The starting design was a 125-residue nanobody that sat with its CDR3 loop laid across the helices of its target, an RNA polymerase sigma factor 70 region 4 type 2 domain-containing protein from an unclassified Leifsonia. All structures and binding effects here were computed, not measured, and may be mistaken.

Target sequence, possibly one domain of the protein: MDTVDKLTVRKAFATLPDRWRTVLWYSEVEGMGATEIAGKLDITPAAAAMLTYRARQGLRRAWHAAASD

Starting nanobody: QVQLVESGGGVVQPGRSLRLSCAASGSIFFISIMGWYRQAPGKQRELVASIRSGSGRTNYADSVKGRFTISRDNSKNTMYLQMNSLKPEDTAVYYCYAKESSLLGIVLGKSYDYWGQGTQVTVSS

Predicted structure:
């Protein structure tokens, strides 16, 4: 795996809104599922799942933009 | 691209202590879990202890609870395993382990686990 690609992902992640960074950290770094995230954020599990999905799509968009640069 | 280097193994008498170290280098920002596995001759590799990078949550095998403590020094990118009250049953090669976050998988399609070369711990009278 290219070190430049990892740096690009790090930069893309840093550009995301705080709430998206938070939920991605809980899901992808801390390994939490939707129910546990819901408890952390005081939202429903369905809302946590949707937020996580949107945050993942946001990361993909940010990464694509950063990688094109 | 993550390198793990273990140290601190050796031969000790039962009841004594050792401290293992694992220095991590390279692309370590995305490491979500670090830990120690061990493998005794003729046995399968087993988890001994792990620690999460963010929360610091620890997990221990039942056979080592109360005797072993995992810790990290983030300023040195080094993980430690303090092994007290060592028994002959603890004799094994101890491997440092690091797991990449699935965050990388979202955009790059894969993430990796990394292993050190192993360090021998022998507990004999």
């Amino acid at each position: 795996m290219d070190t430049v690609d990892k740096l690009t992902v790090r930069k893309a992640f840093a550009t995301l809104p705080d709430r998206w960074r938070t939920v991605l950290w809980y899901s992808e770094v801390e390994g939490m599922g939707a129910t546990e995230i819901a408890g952390k954020l005081d939202i429903t599990p369905a809302a946590a799942a949707m937020l996580t999905y949107r945050a993942r799509q946001g990361l993909r968009r940010a990464w694509h933009a950063a990688a094109s640069d | 691209q993550v390198q793990l280097v273990e140290s601190g193994g050796g031969v000790v008498q039962p009841g004594r202590s050792l401290r293992l170290s694992c220095a991590a280098s390279g692309s370590i920002f995305f490491i979500s879990i670090m830990g120690w596995y061990r493998q005794a001759p003729g046995k399968q590799r087993e988890l001994v202890a792990s620690i999460r990078s963010g929360s610091g949550r620890t997990n221990y095998a039942d056979s080592v609870k109360g005797r072993f403590t995992i810790s990290r020094d983030n300023s040195k990118n080094t993980m430690y395993l303090q092994m007290n009250s060592l028994k002959p049953e603890d004799t094994a090669v101890y491997y440092c382990y690091a797991k990449e976050s699935s965050l990388l998988g979202i955009v790059l399609g894969k993430s990796y686990d990394y292993w050190g070369q192993g360090t021998q711990v022998t507990v004999s009278s």

Numbering runs sequentially along each chain, not by an antibody scheme, and residues belong to the nanobody unless marked as the target's. In CDR3, L103, L104, I106, V107 and L108 covered a largely nonpolar surface that included target V9, F13, L59 and W63. Beside them, S101 and S102 hydrogen-bonded to target E28, while E100 and Y114 engaged target K6. CDR1 rested on target V9, R10 and V29, and CDR2 gathered around target E30. Each step altered the best design so far, called the template.

The first step changed F to L at position 29 and S to E at position 101, for a large predicted loss. F29 in CDR1 had lain against target R10, and S101 had touched target V29 while hydrogen-bonding to the backbone of target E28. The variant could not be placed reliably. A carboxylate so near target E28 may have been repelled, but the two substitutions were not separated.

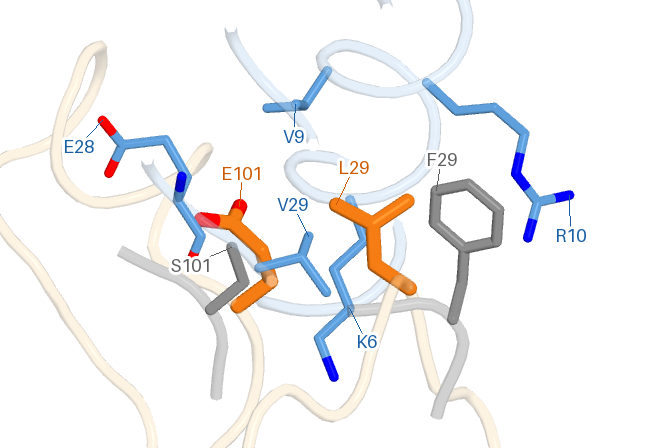
F29L and S101E are shown with target K6, V9, R10, E28 and V29, with old side chains gray, new ones orange and target residues blue. Throughout, dashed lines are the polar contacts of just the one model drawn; the discussion ignores those that don't recur across predictions.

Next came S to H at position 101 with Y to F at position 114, a pair disfavored by the calculation. Phenylalanine lacks the hydroxyl with which Y114 could bond to target K6, and histidine may have been too bulky for the serine's place beside target E28 and V29. With no dependable pose, either explanation remained possible.

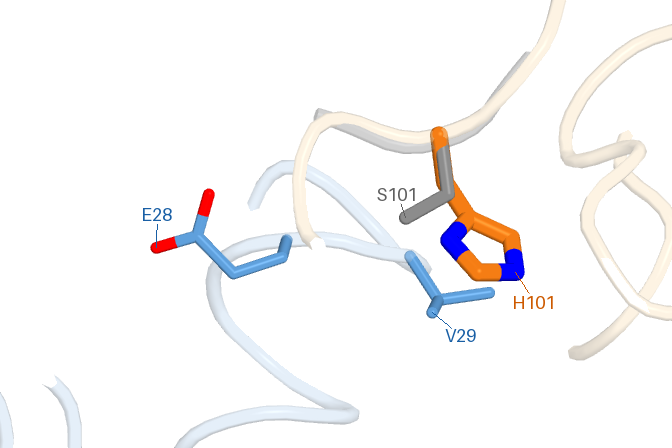
S101H is shown beside target E28 and V29.

Changing R to H at position 52 left predicted binding about the same. This CDR2 arginine had hydrogen-bonded to the backbone of target V29 and E30, which the shorter histidine only grazed. Those bonds therefore seemed dispensable, though the template kept R52.

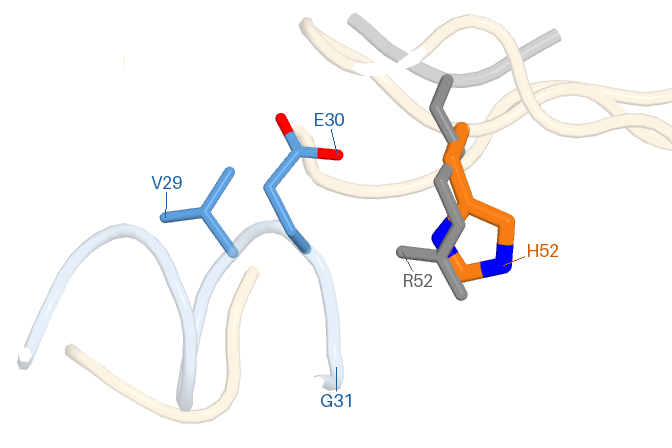
R52H is shown with target V29, E30 and G31.

With F to D at position 30, the nanobody was less likely to bind, by the model. The ring had covered target V9 and R10, whereas aspartate merely brushed target K6. L103 also lost touch with target L59, and L108 with target M1. Despite the basic residues nearby, this site appeared to need nonpolar surface more than a complementary charge.

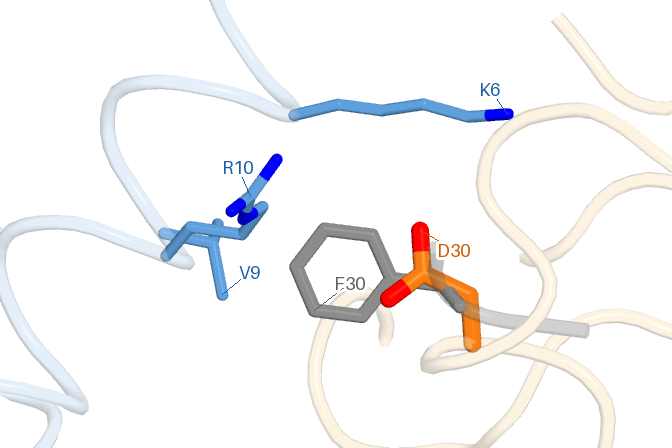
F30D is shown near target K6, V9 and R10.

In CDR2, G to F at position 54 and S to D at position 55 had a negative predicted effect. G54 had scarcely met target E30, but S55 had hydrogen-bonded to it through both backbone and side chain. No trustworthy pose emerged. Aspartate facing a glutamate could have been repelled, or a ring in place of glycine could have strained the loop.

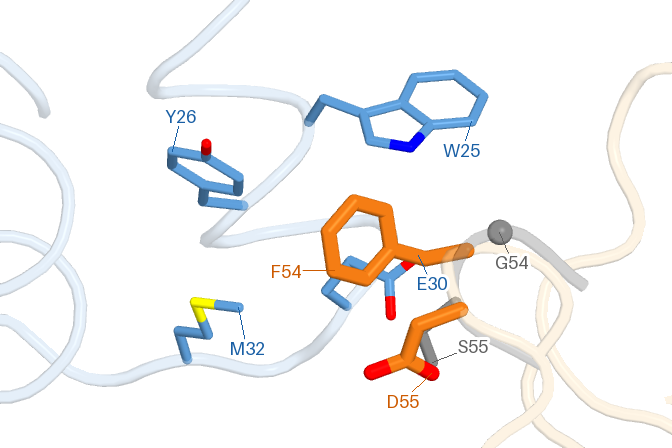
G54F and S55D are shown with target W25, Y26, E30 and M32, the variant laid onto the earlier design's pose.

The substitution of V to L at position 107 was predicted to destabilize the complex greatly. V107 had nestled among target V9, L59, R60 and W63, and with leucine the model found no convincing arrangement. Leucine is just as nonpolar but is longer and branches farther from the backbone, so the likely cause was a poor fit in a tight site.

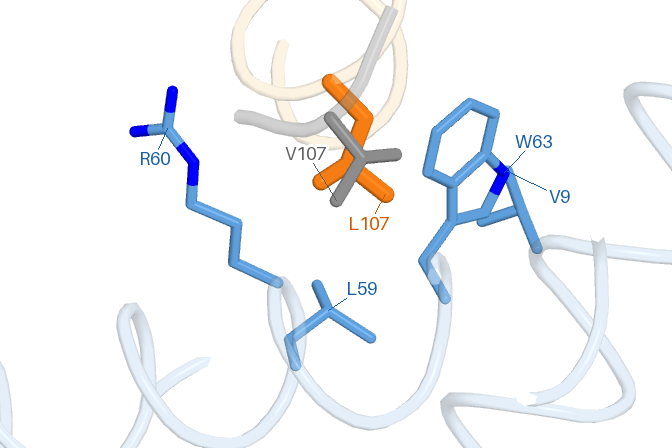
V107L is shown among target V9, L59, R60 and W63.

Combining S to R at position 32 with L to F at position 104 gave a predicted loss. Both kept their partners, target V29 for position 32 in CDR1 and target K6 and V9 for position 104 in CDR3. Elsewhere, F30 moved from target V9 toward target F13 and W25, and R52 lost its bond to the backbone of target V29. These shifts did not show which substitution was responsible.

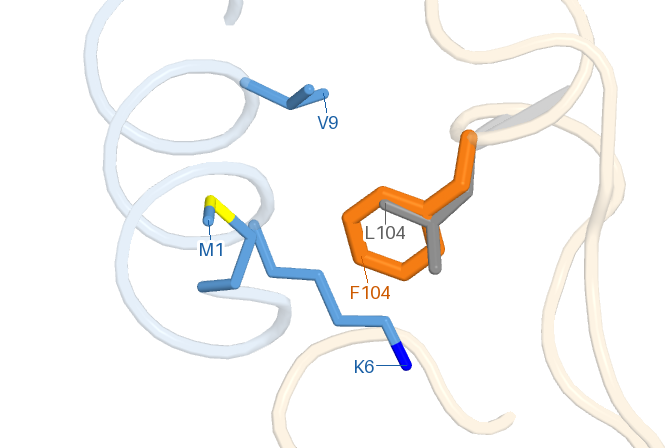
L104F is shown with target M1, K6 and V9.

On its own, L to S at position 103 was strongly disfavored by the calculation. The leucine had reached among target F13, L24, E28 and L59, and the serine variant had no reliable placement. A small polar side chain would leave that mostly hydrophobic hollow unfilled, suggesting that position 103 was an anchor.

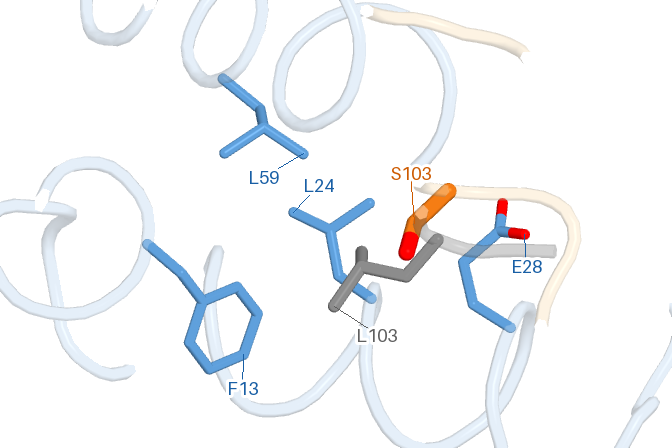
L103S is shown with target F13, L24, E28 and L59.

The following step changed S to H at position 55 and G to K at position 105, and brought a predicted gain. Histidine still hydrogen-bonded to target E30 and now also leaned against it, though the bond from its backbone was gone. Position 105 in CDR3 had no lasting target contact before or after. Q1 gained a bond to target K6, while R52 and S102 lost bonds to the backbone of target E30 and E28, respectively. The ring's added surface may have helped, but an indirect effect of lysine on CDR3 was also possible. Both substitutions entered the template.

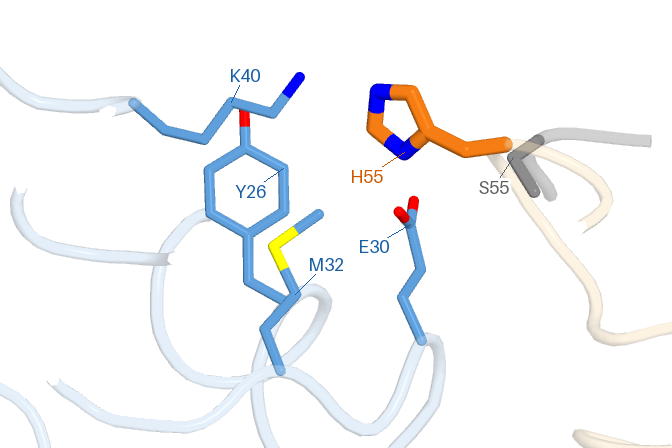
S55H is shown with target Y26, E30, M32 and K40.

On that template, H to Y at position 55 with L to M at position 103 made no clear difference to predicted binding. Tyrosine gave up the bond to target E30 and lay against target M32 and K40. Methionine kept the leucine's contacts with target F13 and E28 and extended to target L24 and L59, while I106 withdrew from target L59. A flexible hydrophobic chain seemed acceptable in the hollow, but neither substitution was retained.

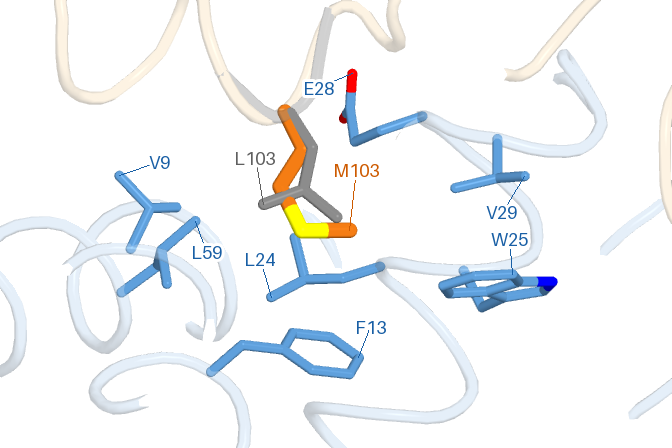
L103M is shown with target F13, L24, E28, L59 and their neighbors.

After S to L at position 32 and G to K at position 54, the design was far less likely to bind, by the model. Leucine still met target V29, and lysine reached target W25. S27 and L103 found new contacts, but S101 lost its bond to the backbone of target E28, and Q1 its bond to target K6. Each position had now been enlarged in two unfavorable pairs, hinting that small residues suited them, although neither was tested alone.

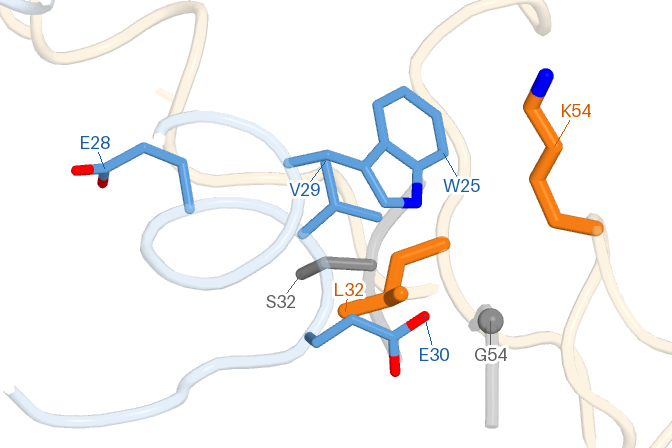
S32L and G54K are shown with target W25, E28, V29 and E30.

The predicted effect of F to L at position 29 with F to M at position 30 was roughly neutral, and the template stood. The CDR1 side chains nearly traded places. Position 29 left target W25 for target V9 while staying on target R10, and position 30 left target K6, V9 and R10 for target F13, W25 and V29. Staying nonpolar apparently sufficed. Leucine's tolerance here also cast suspicion on E101 in the first step, though the surrounding sequence differed.

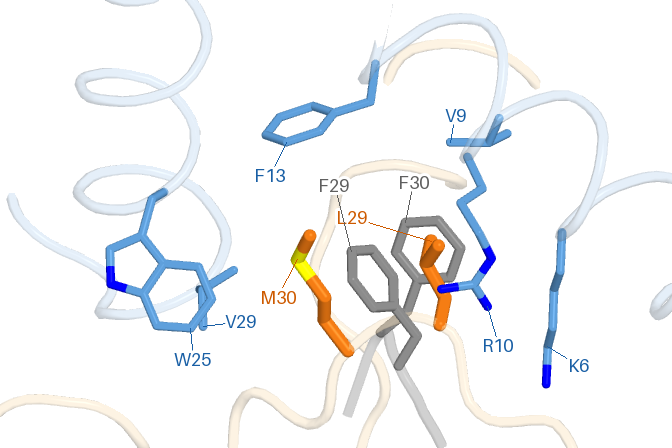
F29L and F30M are shown with target K6, V9, R10, F13, W25 and V29.

Changing F to A at position 29 and I to L at position 106 produced neither a predicted gain nor a loss, and was not kept. Alanine lost target R10 and hardly reached target W25, but F30 shifted onto target F13 and W25, perhaps compensating. L106 kept contact with target E28 and R56 and the backbone bond to target R60, while making less contact around target L59 and R60.

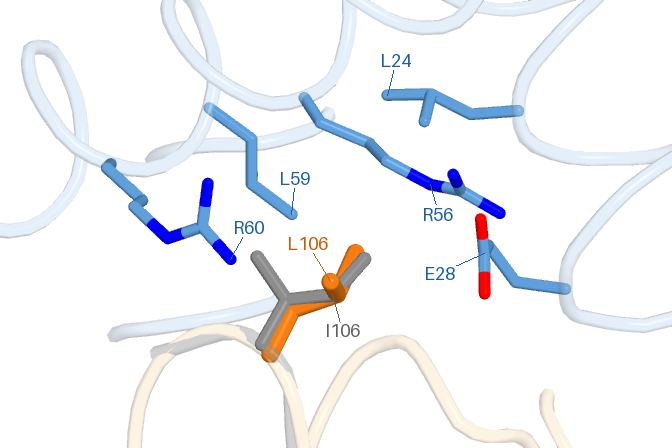
I106L is shown with target L24, E28, R56, L59 and R60.

The calculation was indifferent to L to I at position 103. Isoleucine met target F13 and E28 just as leucine had, consistent with a hollow that accepted similarly sized hydrophobic chains. F30 lost contact with target K6, and the template remained unchanged.

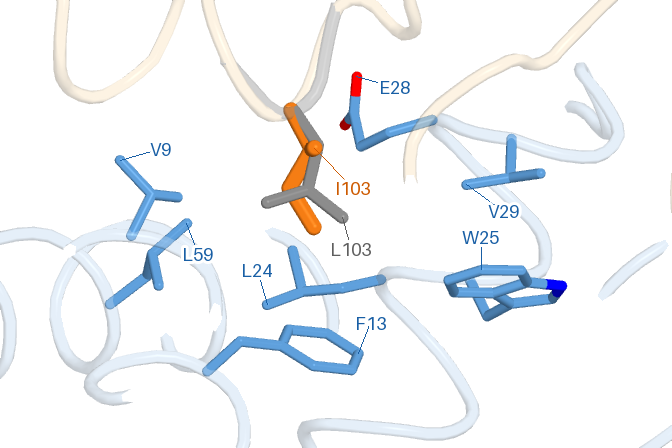
L103I is shown with target F13, E28, L59 and the surrounding residues.

Made alone, L to F at position 104 was predicted to stabilize the complex, and it joined the template. The partners were still target K6 and V9, but a broad ring may have covered the valine and the lysine's aliphatic stem better. F30 moved off those residues onto target F13 and W25, S101 touched target V29, and Q1 lost its bond to target K6. This pointed to R32 as the likelier liability in the earlier pairing with F104, albeit on a different template.

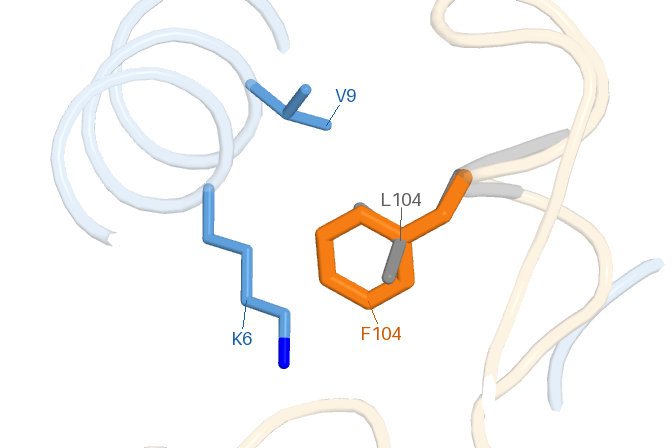
L104F is shown against target K6 and V9.

Then L to I at position 103 with Y to I at position 114 was favored by the calculation, and both were kept. Position 103 contacted target F13, E28 and L59 before and after. I114 gave up the tyrosine's bond to target K6 and had no stable partner, while K110 formed a salt bridge with target D2 and I106 left target L59. Since I103 had been neutral earlier, position 114 may have helped by letting CDR3 settle differently, but it was never changed alone.

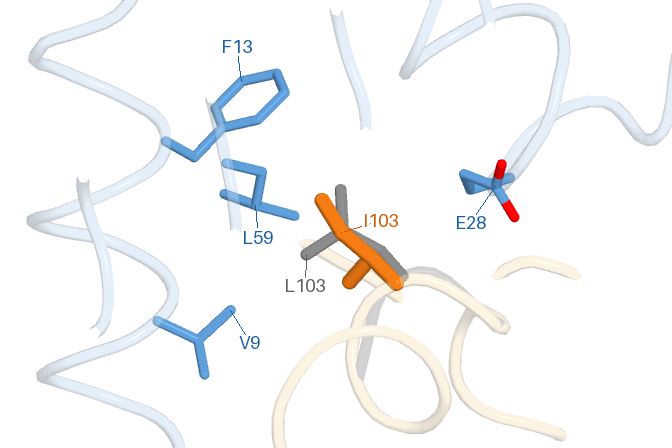
L103I is shown with target V9, F13, E28 and L59.

That design was the best overall, with a confidently modelled interface and a large predicted gain over the start. It carried H55, I103, F104, K105 and I114.

Final nanobody: QVQLVESGGGVVQPGRSLRLSCAASGSIFFISIMGWYRQAPGKQRELVASIRSGHGRTNYADSVKGRFTISRDNSKNTMYLQMNSLKPEDTAVYYCYAKESSIFKIVLGKSYDIWGQGTQVTVSS

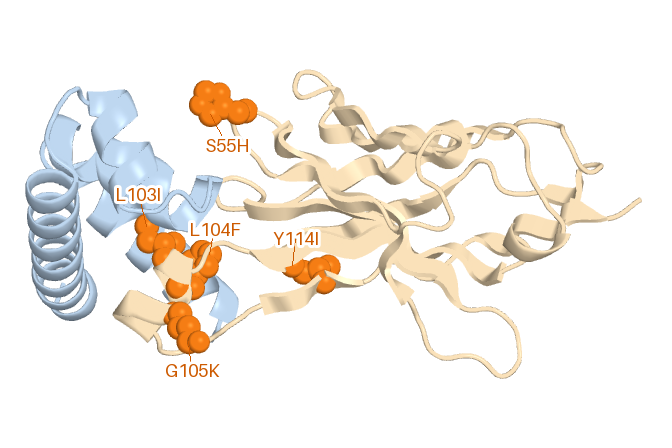
The final complex is shown with the target pale blue, the nanobody pale orange and the side chains that differ from the start as orange spheres.

For this target, the predictions favored a hydrophobic CDR3 shaped closely to the helices. Position 103 needed a nonpolar chain against target F13 and L59, with leucine, isoleucine and methionine all accepted. Position 107 preferred compact valine beside target W63, and position 104 preferred phenylalanine over target K6 and V9. CDR1 was more forgiving, provided position 30 stayed nonpolar. Around this core, the best model kept S101 and S102 bonded to target E28, salt bridges from E100 to target K6 and from K110 to target D2, and H55 against target M32 and K40. The original hydrogen bonds of R52 and Y114 appeared expendable.

The calculations argued most directly against serine at 103, leucine at 107 and aspartate at 30. On weaker evidence from paired substitutions, they also discouraged enlarging positions 32, 54 and 101, or placing acidic side chains at 55 and 101, next to target E30 and E28.